# A helical minibinder against UPF0178 protein TsocGM_06020

The starting design is an 84-residue minibinder that rests helices 1, 2 and 4 and adjoining loops against the bacterial UPF0178 protein TsocGM_06020. All structures and binding outcomes here are computational estimates, and none has been measured.

Target sequence: MAIYVDADACPVKEEVYRVARRHGEKVFVVANAPLRVPADEAIELVVVRGGFEAADDWIAGQVGPGDLVVTADIPLADRSLKAGARALGPKGIPFADDSIGEALATRALLDQLRQAGQYGGGPPPFAKADRSRFLGKLDELLVAIRKERDRASRSRTDPGQGRAGGPM

Starting binder sequence: SRLMYELYLLMRNSTPETFYLDAYDIGVLVNFFKASGVPEDFLREAQAAEAVVLANMGDEEEWYAARAEFHRIVREWLEREYGQ

A model of the two together, with the target as the first chain:
């Protein structure tokens, strides 16, 4: 079980490292070009060559139940959910199968509203509160994943000796 | 008006967490309301709530409270305008 960070334009890598260390979880920082990561055995840079989508394809091919993907890319989030992983946006918005369509619709509408009002504001600011929300949601998700893992382990071993080590 | 109705539909059953608006998104909405000619009392209320959001971008608890208040103001106005 691990956290996979889509490193392309990710503003919360330091936040991921902090929470992952607290939970003792492995982090893969996945990029299409080399970048600096902390010297920490739990944090691994994975450079995936082969164009813009190669890193996304690699992440989607690696993840499964119990894994978490940090990405702003909604198509990658959707693929990760379909692989059984969880997905979290850098502003602390968790993606789910039943809500990812709404997330897409919201972003499309906001873009239409921006155009209709001719809003010329600059790139979106990344507030400290967004970092704090991300930290809190990441922590909540890692707790939830751990609880699911512990529950699954108890189900295989708690019903008595006859079920331990089975199926056989 | 179509866009305003679509906004109502997305916001009517939402929370600040499920219809997430950062400071940029809030600016987009307030500008759209102004360009659309919404009633001045609503526009002033939305602009005042936007100002509170911007003033609290460095404060976790106040940031979330300000965003929630903006969301409530807009959602309730949309419900009055398009609800039934």
């Amino acid at each position: 079980m691990a956290i996979y960070v889509d490193a392309d334009a990710c503003p919360v890598k330091e936040e991921v490292y902090r929470v992952a260390r607290r939970h003792g979880e492995k982090v893969f920082v996945v990029a299409n070009a080399p970048l600096r990561v902390p010297a920490d055995e739990a944090i691994e840079l994975v450079v995936v060559r082969g164009g813009f989508e190669a890193a996304d394809d690699w992440i989607a091919g690696q993840v499964g139940p119990g894994d978490l993907v940090v990405t702003a890319d909604i198509p990658l989030a959707d693929r990760s959910l379909k692989a059984g992983a969880r997905a979290l946006g850098p502003k602390g918005i968790p993606f789910a199968d039943d809500s990812i369509g709404e997330a897409l619709a919201t972003r499309a509408l906001l873009d239409q509203l921006r155009q209709a009002g001719q809003y010329g504001g600059g790139p979106p600011p990344f507030a400290k509160a967004d970092r704090s929300r991300f930290l809190g949601k990441l922590d909540e998700l890692l707790v939830a994943i751990r609880k699911e893992r512990d529950r699954a382990s108890r189900s295989r071993t708690d019903p008595g000796q006859g079920r331990a080590g089975g199926p056989m | 008006s179509r866009l305003m109705y679509e906004l109502y539909l997305l916001m009517r059953n939402s929370t600040p967490e499920t219809f997430y608006l950062d400071a940029y998104d809030i600016g987009v909405l307030v500008n759209f309301f102004k360009a659309s000619g919404v009633p001045e009392d609503f526009l002033r209320e939305a602009q005042a709530a936007e100002a509170v959001v911007l003033a609290n971008m460095g404060d976790e608890e106040e940031w979330y409270a300000a965003r929630a208040e903006f969301h409530r103001i807009v959602r309730e106005w949309l419900e009055r305008e398009y609800g039934q």

Binder helices 1 and 2 cover a target helix bearing Leu109, Leu110 and Leu113. Nearby, binder Asp22 and Asp25 form salt bridges with target Lys91 and Arg107, respectively, while helix 4 lies along the target from Ala127 to Arg133. Each variant is built on and compared with the current lead, initially this design.

## Helices 1 and 2 and the loop between them

The substitution p.Leu3Lys replaces a helix 1 leucine that touches target Gln112 and Leu113. Predicted binding is essentially unchanged, and Leu3 stays. Lysine keeps both contacts and adds a hydrogen bond to Gln112, suggesting that its long carbon chain can stand in for leucine.

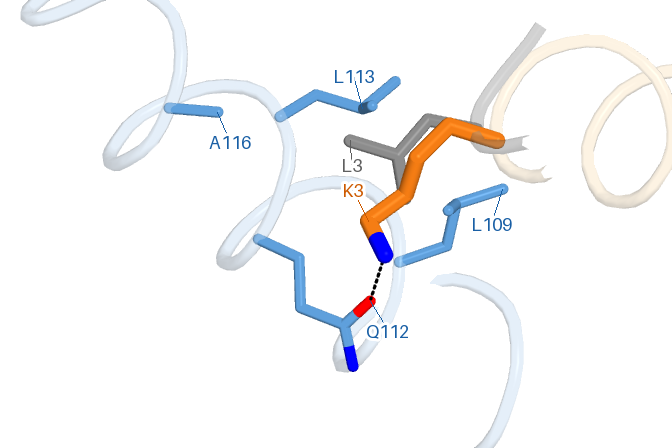
The p.Leu3Lys site, with the old side chain in gray, the new one in orange, and target Leu109, Gln112, Leu113 and Ala116 in blue. The close-ups each come from a single predicted structure, whose polar contacts are dashed; the discussion ignores those that don't recur across predictions.

In helix 2, p.Asp25Gln + p.Phe32Trp alters the aspartate that pairs with target Arg107 and touches Leu110, along with the phenylalanine against target Leu113 and Ala116. The variant is predicted to bind far worse and is dropped. It cannot be placed reliably on the target, so the cause could be the missing charge, the larger ring or both.

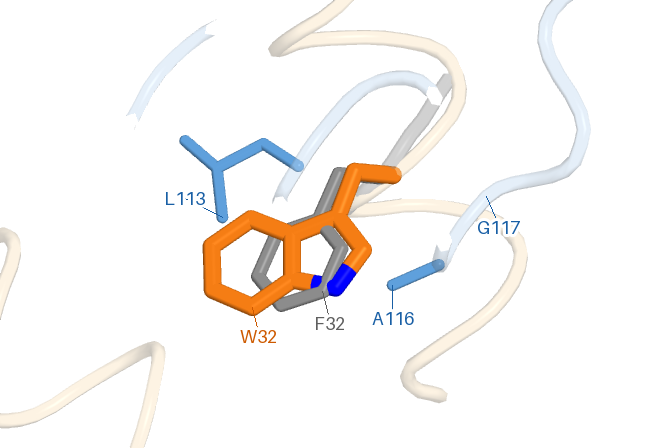
The p.Phe32Trp site near target Leu113, Ala116 and Gly117, with the variant superimposed on the lead's pose.

Binder Leu29 rests against target Leu110, and p.Leu29Ile moves its branch point closer to the backbone. This variant is expected to be a stronger binder and becomes the current lead. Ile29 still meets Leu110. Elsewhere, binder Leu7 reaches target Leu113, Leu10 moves from target Ala105 to Thr106, and Glu60 gains a hydrogen bond to target Ser132, although the Tyr20 backbone loses its bond to target Arg107. The new shape probably helps by subtly reseating the helices.

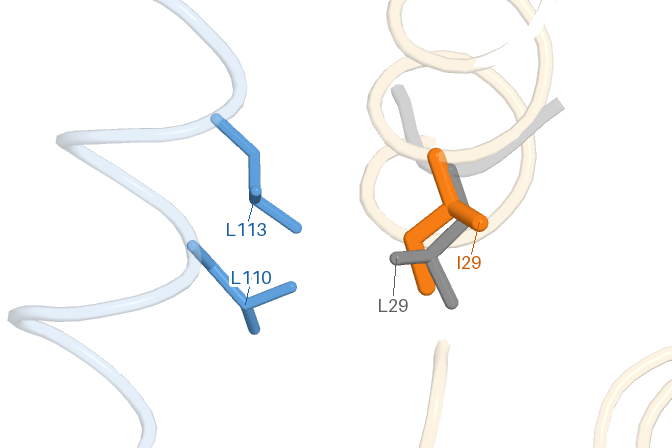
The p.Leu29Ile site beside target Leu110 and Leu113.

The loop variant p.Phe19Tyr + p.Tyr20Phe adds a hydroxyl to one ring and removes it from the next. Phe19 touches target Thr106, while Tyr20 lies against target Lys91 and Ile93 and hydrogen-bonds to Asp130. The result is a large predicted loss, and the lead stands. No dependable binding arrangement emerges. Losing the bond to Asp130 is a plausible cause, but neither substitution is tested alone.

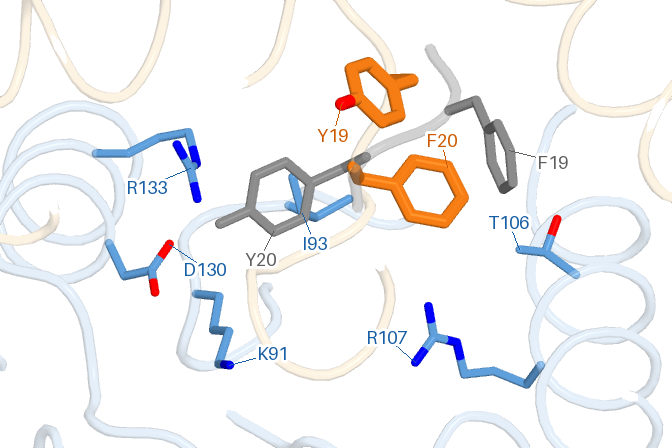
The p.Phe19Tyr + p.Tyr20Phe variant superimposed on the lead's pose, near target Lys91, Ile93, Thr106 and Asp130.

## Helix 4 and the interface loops

With p.Glu60Leu, a hydrophobic side chain replaces a glutamate that touches target Ala129 and hydrogen-bonds to Ser132. The variant is predicted to bind worse and is set aside. Leu60 contacts target Ser132 and Arg133, but binder Met57 loses a backbone hydrogen bond with target Lys128, Trp63 leaves target Ala127, and Asp22 approaches the like-charged target Asp130. In this setting, the new packing apparently cannot make up for removing the acid.

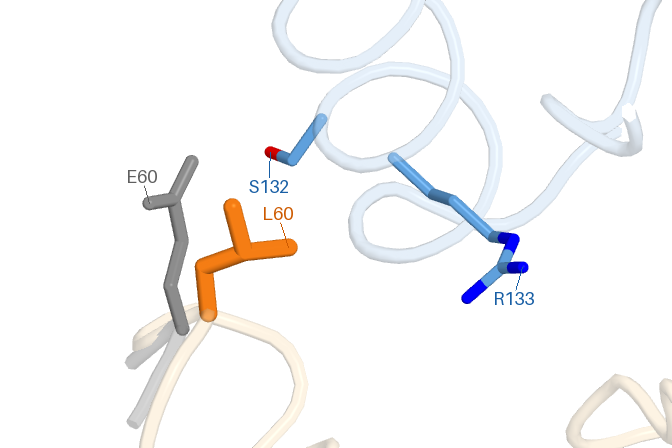
The p.Glu60Leu site by target Ser132 and Arg133, with the earlier binder superimposed on the new pose.

The substitution p.Trp63Tyr shrinks an aromatic side chain lying over target Ala127 and Ala129. Expected binding is about the same, so the lead is unchanged. Tyrosine reaches both alanines, which suggests that a single ring suffices.

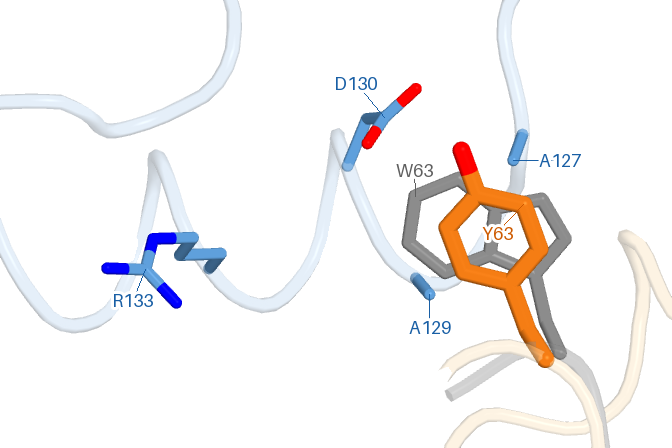
The p.Trp63Tyr site with target Ala127, Ala129, Asp130 and Arg133.

Neighbouring binder Tyr64 also touches target Ala129, and p.Tyr64Asp exchanges it for a short acid. There is no clear predicted gain or loss, and the lead stays. Asp64 forms a salt bridge with target Arg133 but gives up the Ala129 contact, perhaps an even trade.

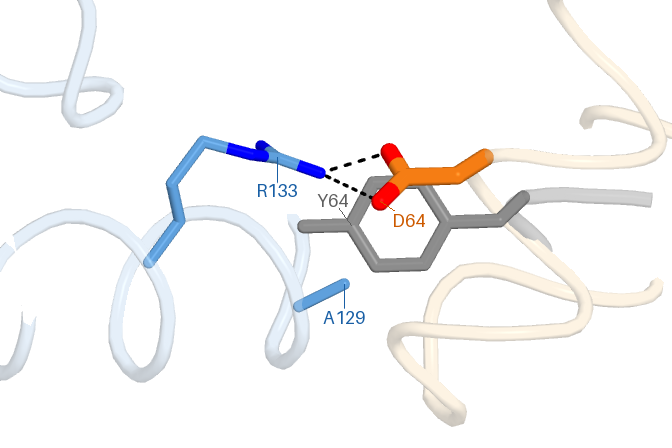
The p.Tyr64Asp site beside target Ala129 and Arg133.

In the loop before helix 2, p.Tyr20Trp + p.Asp22Tyr replaces the tyrosine that meets target Lys91, Ile93 and Asp130 and the aspartate paired with Lys91. This variant is expected to be a weaker binder and is not kept. The binder shifts: Trp20 only grazes Ile93, while Tyr22 hydrogen-bonds to target Ser99 and touches Ala103 and Thr106. These contacts seem a poor replacement for the original polar pairings, though the two substitutions cannot be judged separately.

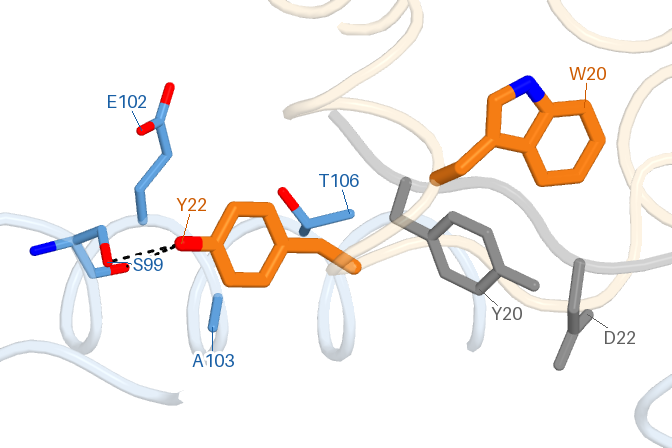
The p.Tyr20Trp + p.Asp22Tyr sites with target Ser99, Glu102, Ala103 and Thr106, the earlier binder superimposed on the new pose.

The variant p.Gly58Asp + p.Trp63Tyr changes a loop glycine at the fringe of target Lys128 and the tryptophan over target Ala127 and Ala129. It is predicted to bind better and becomes the current lead. Tyr63 keeps both alanine contacts, and Asp58 only brushes Lys128. Since p.Trp63Tyr alone is neutral, the gain seems to need Asp58, possibly together with Tyr63. Attraction to the lysine may contribute, but the contacts offer no clear explanation.

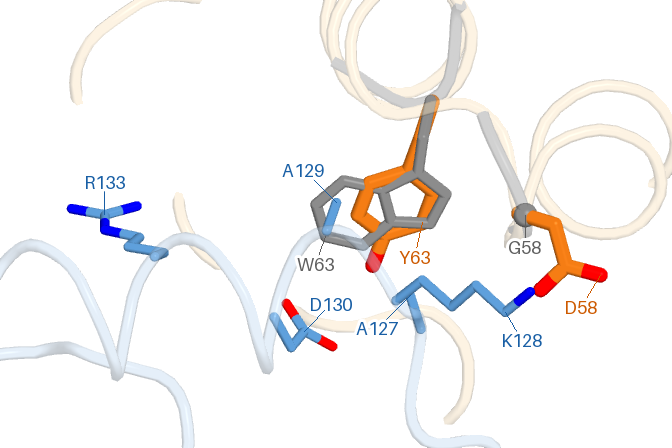
The p.Gly58Asp + p.Trp63Tyr sites with target Ala127, Lys128, Ala129, Asp130 and Arg133.

In the same loop, p.Met57Glu replaces a methionine that lies against target Pro125 and Ala127 and shares a backbone hydrogen bond with Lys128. A predicted loss follows, and Met57 is retained. Glu57 keeps the Ala127 contact but leaves Pro125, and its backbone bond moves to target Ala129. This nonpolar patch probably suits methionine better than a carboxylate.

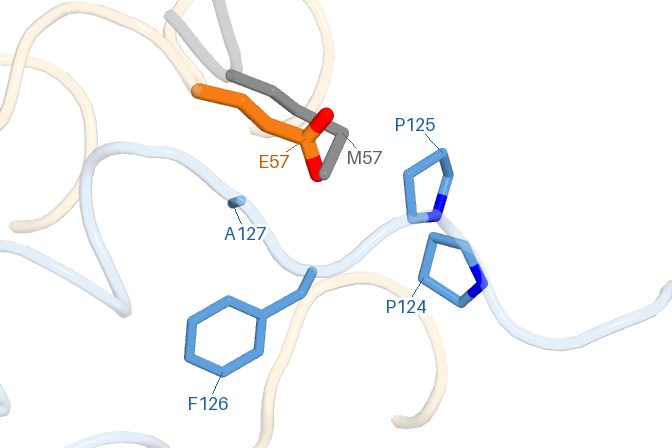
The p.Met57Glu site near target Pro124, Pro125, Phe126 and Ala127.

The combination p.Glu60Leu + p.Tyr64Asp changes two helix 4 residues that both touch target Ala129 in the current lead. It is expected to be a far stronger binder and takes over as lead. Leu60 covers target Ala129, Ser132 and Arg133, while Asp64 forms a salt bridge with Arg133.

Singly, these substitutions give a predicted loss and no change, respectively. Together they may exchange roles, with Asp64 supplying the charge removed at position 60 and Leu60 the packing removed at 64. Asp58 and Tyr63 are also present now, so the background may contribute.

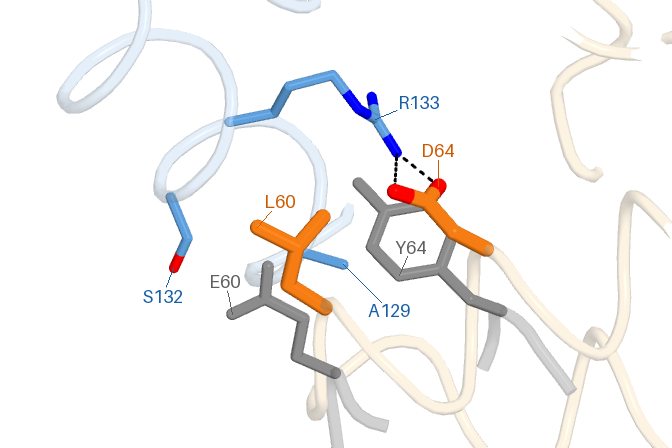
The p.Glu60Leu + p.Tyr64Asp sites against target Ala129, Ser132 and Arg133.

## Helix 2 and its preceding loop

Binder Gly27 scarcely reaches target Tyr119, and p.Gly27Ala gives it a methyl group. The variant is predicted to bind about as well as the lead and is not adopted. Ala27 does contact Tyr119, but the added surface is presumably too small to matter.

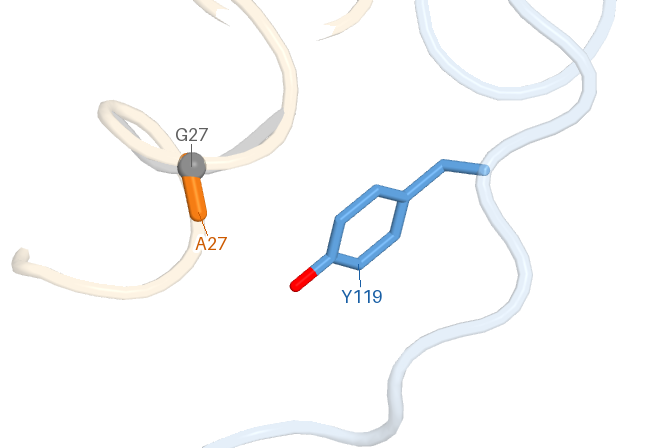
The p.Gly27Ala site beside target Tyr119.

The variant p.Asp25Glu + p.Val28Met lengthens two side chains. Asp25 pairs with target Arg107 and touches Leu110, while Val28 sits among target Leu113, Arg114 and Tyr119. It is predicted to bind worse, and the lead holds. Glu25 keeps the charge but loses the salt bridge, and Met28 trades Leu113 for Leu110. The bond from the binder's Tyr20 backbone to Arg107, present again in the lead, also disappears. Either longer side chain may fit poorly.

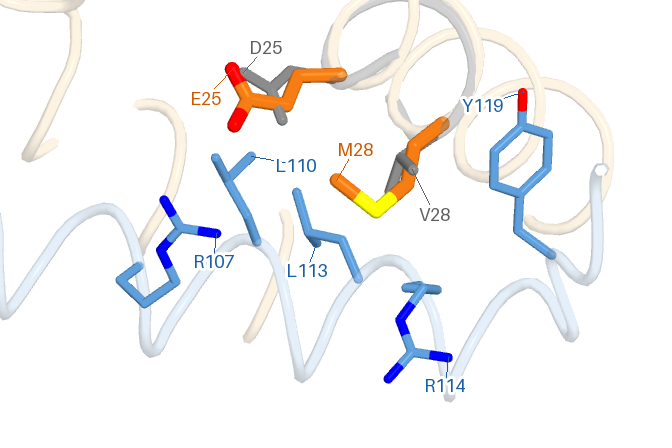
The p.Asp25Glu + p.Val28Met sites with target Arg107, Leu110, Leu113, Arg114 and Tyr119.

With p.Phe19Val, a small branched side chain replaces the ring against target Thr106. Predicted binding hardly moves, and Phe19 stays. Val19 touches Thr106 and also target Glu102, so an aromatic ring appears unnecessary here.

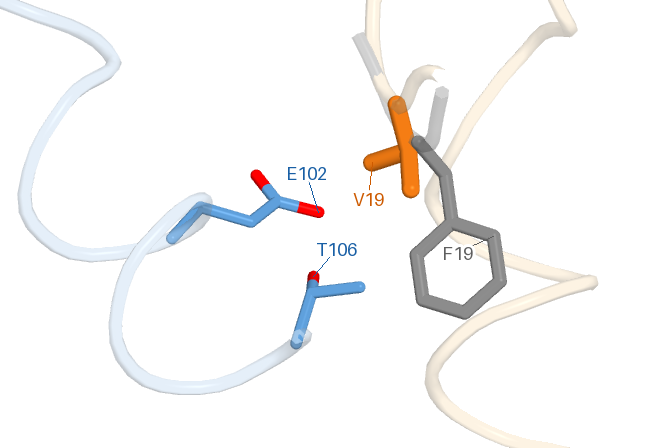
The p.Phe19Val site near target Glu102 and Thr106.

The substitution p.Asp25Gly removes the side chain that pairs with target Arg107 and leans on Leu110. The variant is expected to be a weaker binder and is discarded. Gly25 hardly meets Leu110, and Arg107 loses both the salt bridge and its bond to the binder's Tyr20 backbone. Aspartate may hold the arginine in place for that bond, and glycine may also loosen the helix.

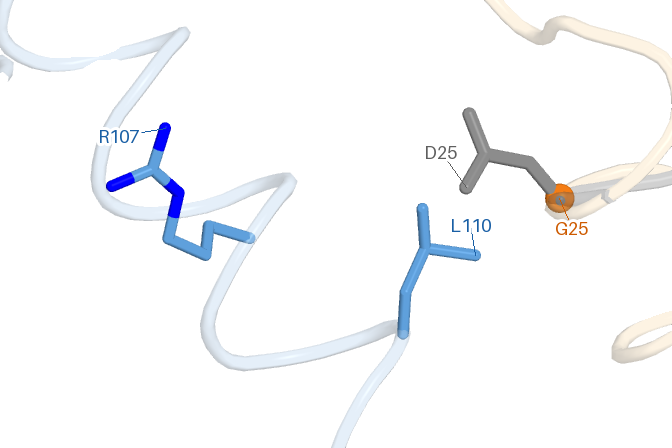
The p.Asp25Gly site beside target Arg107 and Leu110.

## The interface as a whole

The best design overall carries p.Leu29Ile + p.Gly58Asp + p.Glu60Leu + p.Trp63Tyr + p.Tyr64Asp. It is predicted to bind far better than the starting design, with a confidently modelled interface.

Final binder sequence: SRLMYELYLLMRNSTPETFYLDAYDIGVIVNFFKASGVPEDFLREAQAAEAVVLANMDDLEEYDAARAEFHRIVREWLEREYGQ

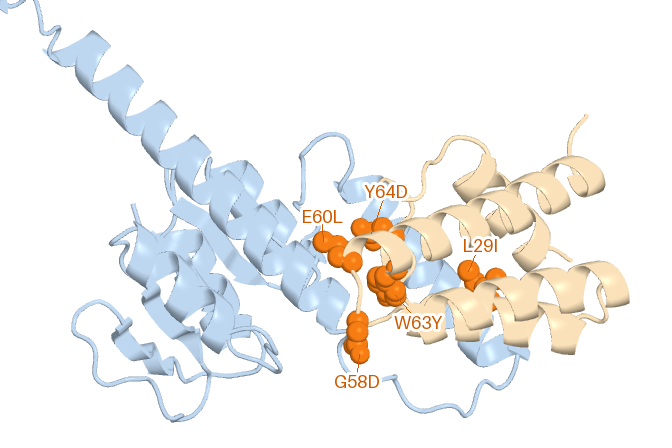
The final complex, with the target in pale blue, the binder in pale orange and side chains that differ from the start as orange spheres.

The predictions favor a hydrophobic face over target Leu109, Leu110 and Leu113, built around binder Leu7, Leu10, Leu21, Val28, Ile29 and Phe32, with isoleucine preferred to leucine at 29. Beside it they favor closely fitted polar partners: binder Asp25 for target Arg107, Asp22 for target Lys91, and Tyr20 for target Asp130. Of these, only Asp25 is tested alone.

Around helix 4, they favor methionine at binder position 57, aspartate at 58 alongside tyrosine at 63, and especially hydrophobic Leu60 combined with acidic Asp64 facing target Arg133. Binder positions 3, 19 and 27 tolerate the alternatives tried, without predicted benefit.

The changes to avoid, by these predictions, are replacing Asp25, putting glutamate at 57, and removing the acid at 60 without supplying one at 64. Replacing Tyr20 or Asp22 and enlarging Val28 or Phe32 also call for caution, although that evidence comes only from paired substitutions.